# Nanobody substitutions against a Brachypodium protein

The target is an endonuclease/exonuclease/phosphatase domain-containing protein from Brachypodium distachyon, or possibly one domain of it. The site consists mainly of strands and neighboring loops.

Target sequence: MSTPNPRILVWNARGLNSRAKRCVVYQVVVAANACIVCVQESKLQVVTPDIVRQCFGSEYNDFFYLPSQGTRGGIILAWKSEAVSLSHPHLSEHTLTARVNLQDRCWWLTGVYGPHRVADKPAFLQKIRDVRDLHAGPWAIMGDFNLIVNPEDKSNCRIHRGLMGRY

Starting nanobody (VHH): EVQLQASGGGLVQPGGSLRLSCAASGIILEDYLMSWYRQAPGKQREVVATIFTSGSTRYQDSVEGRFTISRDMAKNTVYLQMNSLKPEDTAVYFCNAHWYTSSPANYWGQGTQVTVSS

Structure prediction before any mutation:
């Protein structure tokens, strides 16, 4: 393997507003030792550097985020800037996309937190296709899709080593 | 310096329409999450509509189907078209620009009053 695959932690944290939850998140992140962390359902309308340090640690010094709508949703995409570079953020109602640069490889990474109402799911799937169409080249998508038809419900936490999609 | 200038409020009868404008300076509109908020007397400020950097939109349930958020990149302006107005829509409306990176910030415009009464 000419270039090691990045380790990415993907986790639905179910809110980051309490100190107790932030402590639990911190312990999970430390154990995962990932270069990129994608947390869904942050329930945070504003994400600050202090919150990211509390939740992930000081090594996760750069981040993008999708604000929650009140107590619903939210995505944080944080990374260790010494290991990887993320840029070109692109936000939709349910997605946060960034370009990942790791050594000599580039790809697009999309974090999702899909709608739970059945009526909203067809529009969400079209939004995913739109995101794919706007981002040419290798593309990885991960997170909590909340889809009945899609049996891949990797719960609230998964690590996708080497997940590189050309889809 | 970031400035958001909201305008277009006024008095309108129930069922009527208004179009709010938010002219932005000091930012590139496409790099920000743009939202309209409203605050009725004695109530907390609440988000009404958001347009994401992708151009996709999100609406509060009570206004979906009646309000439309849009933007004109050439004029660096965000709009809120409000149709089928109800007395419950009476509030001061605020334009907001949200910076969503490691240096988060919220920029707020001056409010514009919308009053819906018979």
């Amino acid at each position: 393997m000419s270039t090691p695959n990045p380790r990415i932690l993907v986790w639905n944290a179910r809110g980051l507003n309490s100190r107790a939850k932030r402590c639990v998140v911190y312990q999970v992140v430390v154990a995962a030792n990932a270069c990129i962390v994608c947390v869904q359902e942050s329930k945070l309308q504003v994400v600050t550097p202090d919150i990211v340090r509390q939740c992930f640690g000081s090594e996760y010094n750069d981040f993008f985020y999708l604000p929650s709508q009140g107590t619903r949703g939210g995505i944080i995409l944080a990374w260790k800037s010494e290991a990887v570079s993320l840029s070109h953020p692109h936000l939709s109602e349910h997605t946060l996309t960034a370009r990942v640069n790791l050594q000599d490889r580039c790809w697009w990474l999309t974090g999702v937190y899909g709608p739970h109402r059945v009526a909203d799911k067809p529009a969400f799937l079209q939004k995913i296709r739109d995101v794919r169409d706007l981002h040419a080249g290798p593309w990885a998508i991960m997170g909590d899709f909340n889809l009945i038809v899609n049996p891949e419900d990797k719960s609230n936490c998964r690590i996708h080593r080497g997940l590189m999609g050309r889809y | 310096e970031v400035q958001l200038q909201a305008s277009g409020g006024g008095l309108v009868q129930p069922g009527g329409s208004l179009r709010l404008s938010c002219a932005a300076s000091g930012i590139i509109l496409e790099d920000y999450l743009m939202s309209w908020y409203r605050q009725a007397p004695g109530k907390q400020r609440e988000v009404v509509a958001t347009i994401f950097t992708s151009g996709s939109t999100r609406y509060q349930d009570s206004v979906e189907g009646r309000f439309t958020i849009s933007r004109d990149m050439a004029k660096n302006t965000v709009y809120l078209q409000m149709n089928s107005l109800k007395p419950e829509d009476t509030a001061v409306y605020f334009c907001n620009a949200h910076w969503y990176t490691s240096s988060p910030a919220n920029y707020w415009g001056q409010g514009t009053q919308v009053t819906v009464s018979s």

None of these binders has been made or tested, so all structures and binding effects are predictions. Numbering is sequential along each chain, and residues belong to the binder unless identified as the target's.

At the start, CDR3 lies along target residues D62 to Y65, and CDR2 meets target H90 to E93. Each variant is built from, and compared with, the best design so far, called the incumbent.

## E30S, D31I and H98Q

Problem: How does this variant fare against the starting design?

Solution: It is predicted to fare better. In CDR3, H98 rests against target V46, Y65 and P67. Glutamine gives up that packing, keeps a hydrogen bond to target Y65 and adds one to the target Q45 backbone. R58 also gains a bond to the target S68 backbone. CDR1 positions 30 and 31 shed negative charge but have no lasting contact before or after. The substitutions cannot be credited separately, and all three carry forward.

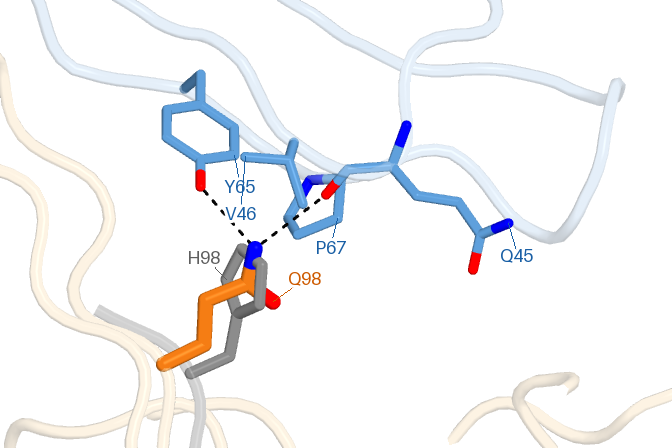
H98Q beside target Q45, V46, Y65 and P67, with the old side chain gray, the new one orange and target residues blue. Only one of the repeated predictions is pictured each time, with dashes for its possible hydrogen bonds; a bond that most other predictions lack is treated as absent in the text.

## L33F, W99F and P104R

Problem: Is this variant predicted to improve on the incumbent?

Solution: No, it is a step backward. In CDR1, F33 adds target Y65 to leucine's contacts with target P67 and L91. In CDR3, the F99 backbone bonds to target Y65. However, R104 loses proline's packing against target P49, while Y100 and T101 lose theirs against target Y65 and F64, respectively. These losses may outweigh the gains.

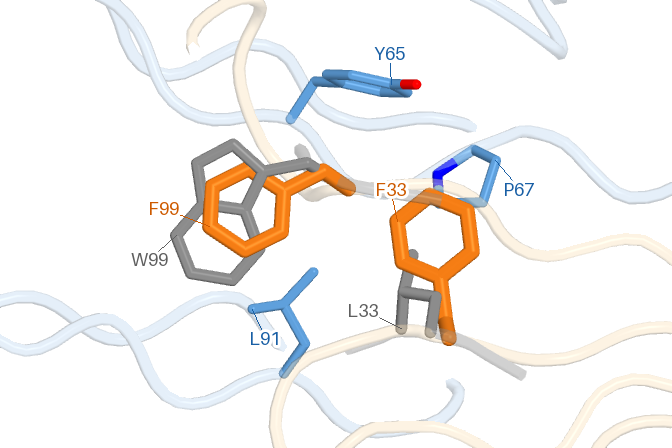
L33F and W99F with target Y65, P67 and L91.

## S102G

Problem: Is S102G likely to hurt the interaction?

Solution: Yes, the predicted harm is large. S102 in CDR3 hydrogen-bonds to target D62 and nestles against target D62 and F63. Glycine retains only the backbone bond to target F63, and T53 loses its backbone pairing with target L91. Serine's small polar side chain appears to help anchor the loop.

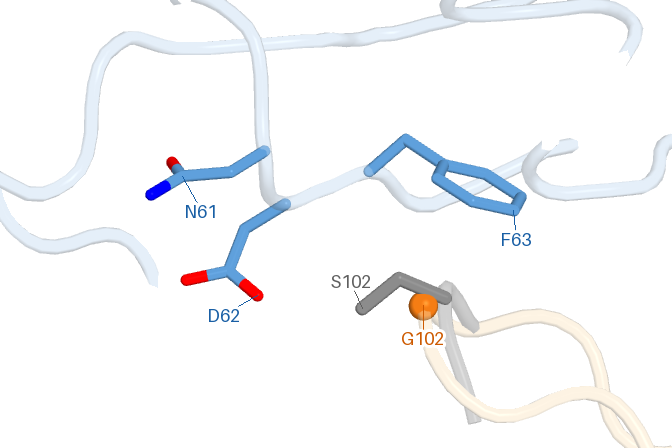
S102G with target N61, D62 and F63.

## Q98H, S102G and N106E

Problem: Sort this variant as a stronger binder, a weaker binder or no change.

Solution: It is a weaker binder in the prediction. H98 regains packing but loses the bond to target Q45, G102 again lacks serine's side-chain contacts, and position 106 only grazes target V46 either way. R58 trades bonds to the target backbone for a salt bridge with target E93. S102G, harmful alone, plausibly contributes.

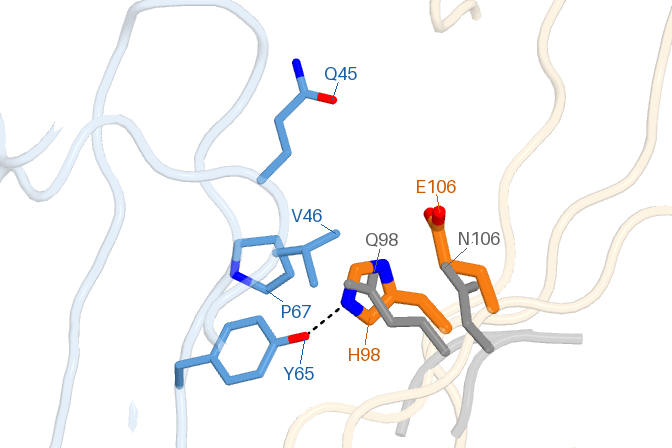
Q98H and N106E with target Q45, V46, Y65 and P67.

## T53L

Problem: Say whether T53L hurts or helps binding.

Solution: It hurts predicted binding greatly. T53 in CDR2 hydrogen-bonds to the target L91 backbone through both its backbone and its side chain. Leucine has no hydroxyl and holds no stable contact. Neighboring S54 also loses its backbone pairing with target L91, suggesting that threonine holds this stretch against the target strand.

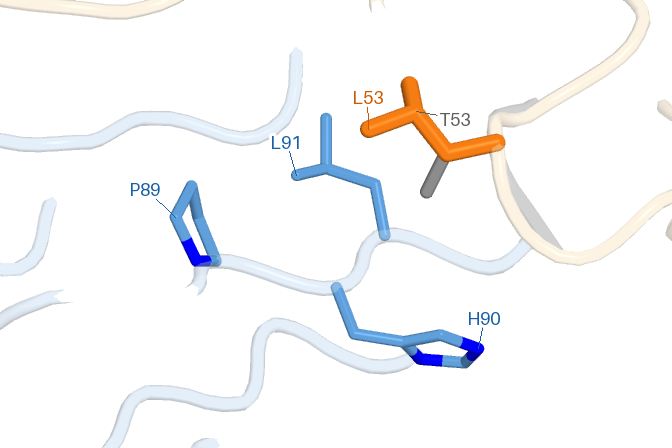
T53L with target P89, H90 and L91.

## S102D

Problem: Suppose S102D were present. Would the nanobody become a poorer binder?

Solution: Yes, a far poorer one is expected. Aspartate loses all of serine's contacts, perhaps through repulsion from target D62. The binder shifts, gaining framework contacts with target Q45 and V46 but losing the bonds from T53 to target L91.

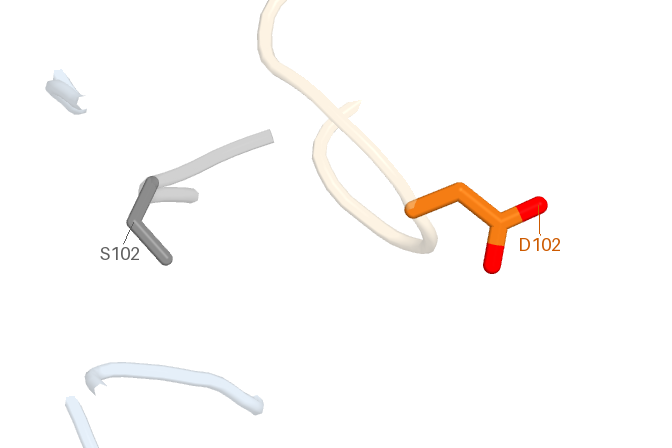
S102D, with the old binder superimposed on the new pose.

## S102Y

Problem: How does S102Y fare compared with the incumbent?

Solution: It is predicted to fare far worse. Tyrosine still touches target D62 and F63 but hydrogen-bonds to neither. Its hydroxyl sits beyond a bulky ring, probably too far out to replace serine's.

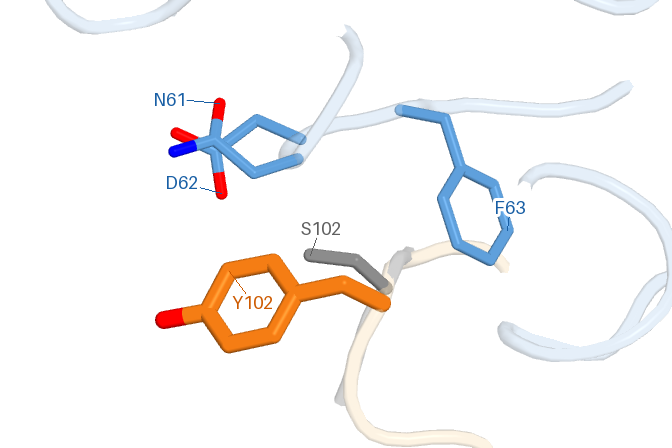
S102Y with target N61, D62 and F63.

## F52S, Y100W and S102K

Problem: Is this combination a predicted improvement?

Solution: No, it is a large step backward. In the incumbent, F52 in CDR2 lies against target L66, L91, S92 and E93, and Y100 in CDR3 against target Y65, P89 and L91. The variant cannot be placed reliably, so its contacts are unknown and no single substitution can be blamed.

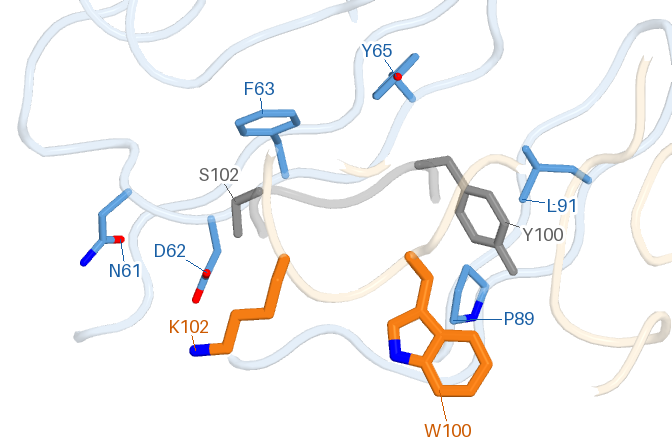
Y100W and S102K, overlaid on the earlier pose, with target N61, D62, F63, Y65, P89 and L91.

## T53Y

Problem: Is T53Y likely to harm the interaction?

Solution: Yes, severe harm is predicted. No dependable pose emerges. Like leucine, tyrosine is larger than threonine and lacks a hydroxyl near the backbone, so it probably cannot reproduce the bonding to target L91.

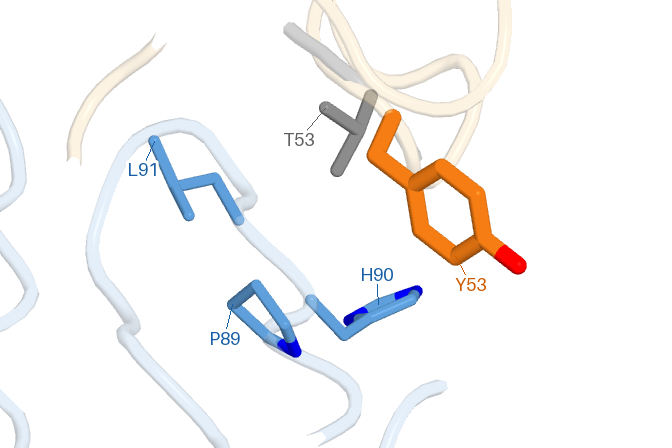
T53Y with target P89, H90 and L91.

## F52I

Problem: Does F52I give a stronger binder, a weaker binder or no change?

Solution: The computed result is a much weaker binder. Its placement is uncertain, leaving no new contacts to inspect. Hydrophobicity alone seems insufficient: branched isoleucine may not cover the patch around target L66 and L91 as a flat ring does.

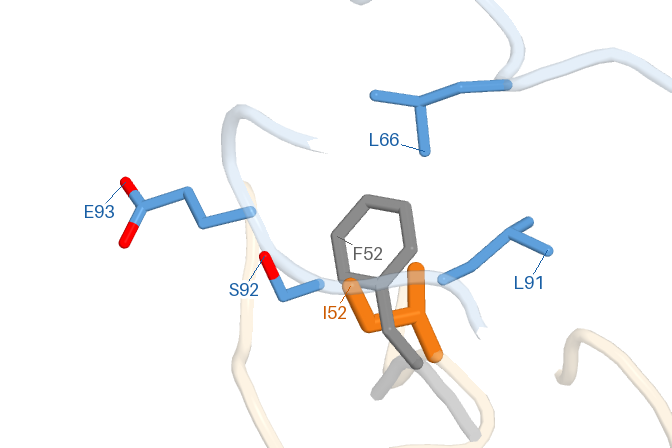
F52I with target L66, L91, S92 and E93.

## L33Q, F52Y and T53I

Problem: Say whether these substitutions hurt or help.

Solution: They hurt predicted binding badly. All three original residues touch target L91, and the variant has no trustworthy pose. Adding polarity at 33 and 52 while removing the hydroxyl at 53 may mismatch this patch, although the effects cannot be separated.

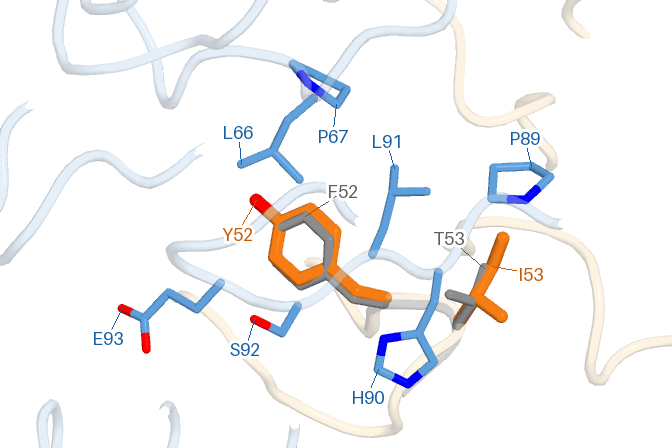
F52Y and T53I, overlaid on the earlier pose, with target L66, P67 and P89 to E93.

## F52E

Problem: With F52E present, would the nanobody be a poorer binder?

Solution: Yes, it is predicted to be far poorer. The complex cannot be modelled with confidence. Glutamate removes the ring and would put negative charge near target L66 and E93, a likely mismatch with both hydrophobic and acidic neighbors.

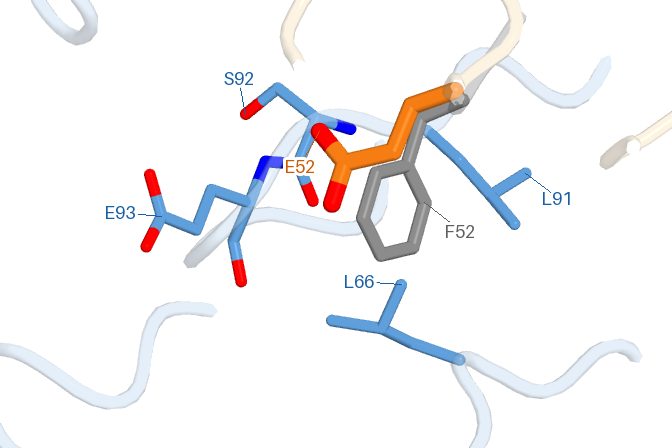
F52E with target L66, L91, S92 and E93.

## S54K, Y100K and T101V

Problem: How does this variant fare against the incumbent?

Solution: It fares far worse in the prediction. In the incumbent, S54 and Y100 pair backbones with target L91 and Y65, respectively, and T101 touches target F64. Lysines might disturb both loops, but without a reliable pose the cause stays unresolved.

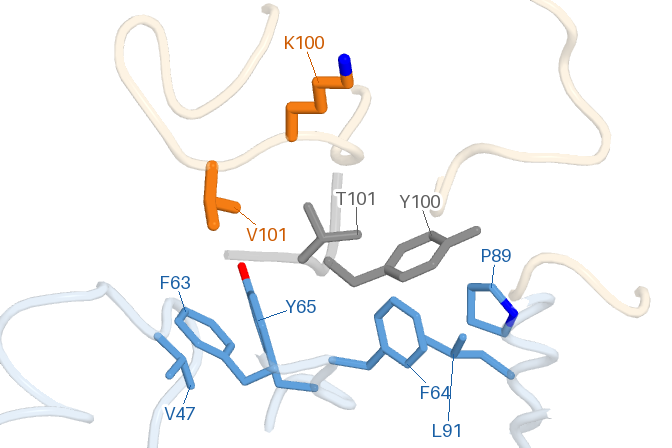
Y100K and T101V, overlaid on the earlier pose, with target V47, F63, F64, Y65, P89 and L91.

## F52Y

Problem: Is F52Y alone predicted to be an improvement?

Solution: No, it is a step backward, though milder than F52I or F52E. Tyrosine keeps phenylalanine's packing partners, which supports the value of a ring. However, R58 loses hydrogen bonds to target P67, S68 and Q69 while gaining a salt bridge with target E93. The added hydroxyl may unsettle this neighbor.

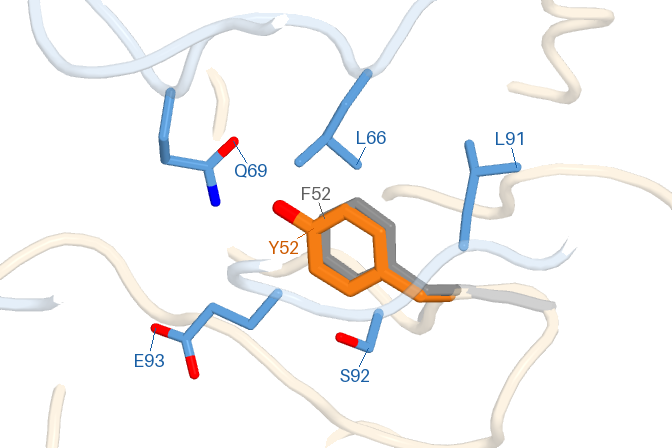
F52Y with target L66, Q69, L91, S92 and E93.

## W99G

Problem: Is W99G likely to hurt the interaction?

Solution: No, it is expected to help. The incumbent's W99 in CDR3 only brushes target Y65, whereas glycine hydrogen-bonds to it through the backbone. Less bulk and more flexibility may let the loop settle. The gain comes even though T53 loses backbone pairing with target L91 and P104 leaves target P49. W99G joins the incumbent.

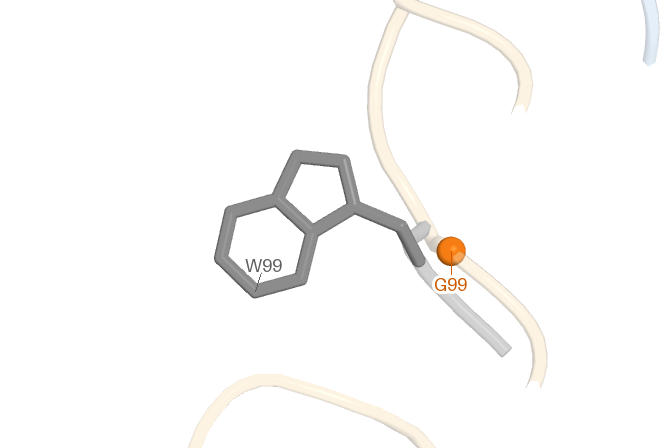
Close-up of W99G.

## S103N

Problem: Sort S103N as stronger, weaker or no change.

Solution: Essentially no change is predicted. Neither serine nor asparagine at this CDR3 position engages the target steadily, which may explain the tolerance. The incumbent keeps S103.

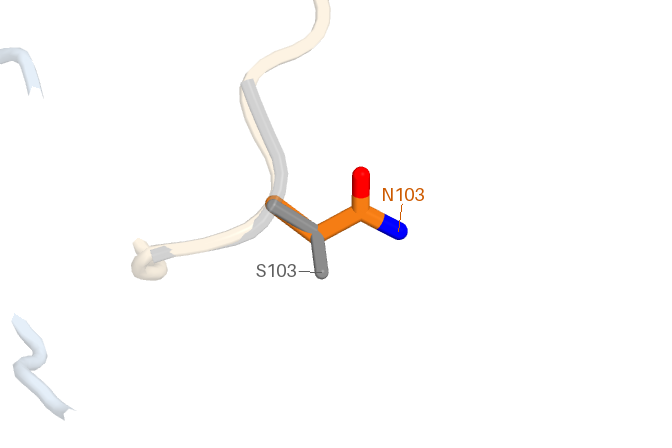
Close-up of S103N.

## L29S

Problem: Say whether L29S hurts or helps binding.

Solution: It helps predicted binding. Neither residue at this CDR1 position holds a target contact, but the pose shifts. Y32 now meets target F64 and P89 and bonds to the target Y65 backbone, while T53 loses its bond to target L91 and S54 leaves target H90. Removing leucine may let CDR1 rearrange, though the contacts do not show how. L29S carries forward.

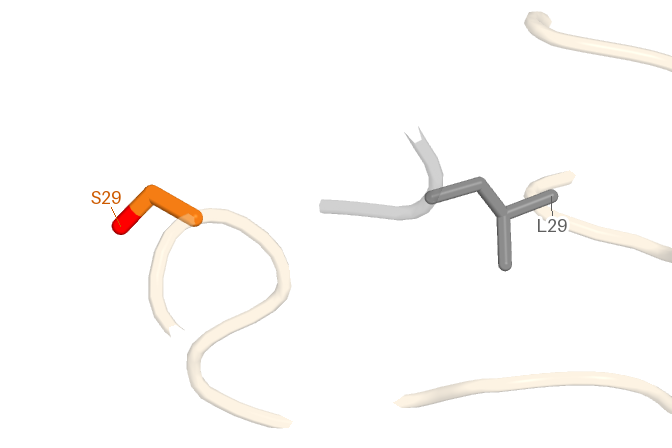
L29S, with the old binder superimposed on the new pose.

## The final design

The best design combines L29S, E30S, D31I, H98Q and W99G. It is predicted to bind far better than the start, with a confidently modelled interface.

Final sequence: EVQLQASGGGLVQPGGSLRLSCAASGIISSIYLMSWYRQAPGKQREVVATIFTSGSTRYQDSVEGRFTISRDMAKNTVYLQMNSLKPEDTAVYFCNAQGYTSSPANYWGQGTQVTVSS

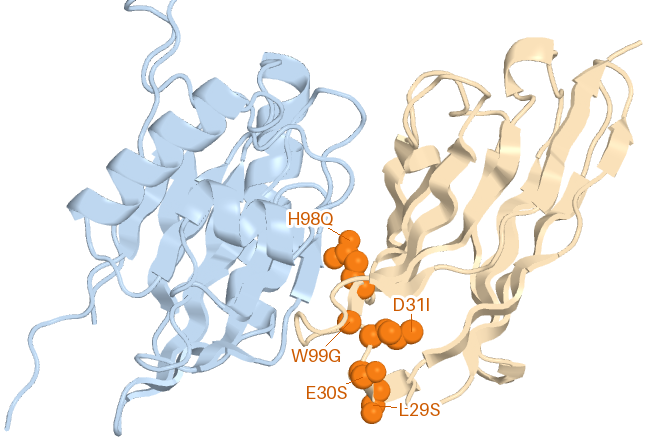
The final complex, with the target pale blue, the binder pale orange and side chains that differ from the start as orange spheres.

## What this target wants

The predictions favor aromatic and hydrophobic cover for target F64, L66, P67, P89 and L91, supplied by Y32, L33, F52 and Y100. Phenylalanine is the best residue tried at 52. Polar side chains complete the interface: Q98 and N106 bond to target Y65, R58 to target P67 and Q69, and S102 to the target N61 backbone. In the framework, Y37, V47 and W108 together cover target Q45, V46 and Q69, and D61 forms a salt bridge with target R72.

Small hydroxyl-bearing residues are favored at 53 and 102, although those comparisons precede the final shift, after which T53 no longer bonds to the target. Small residues are also favored at 29 and 99, where the larger originals make little or no contact. The predictions argue against losing the ring or adding polarity at 52, adding bulk at 53, and placing glycine, aspartate or a large ring at 102.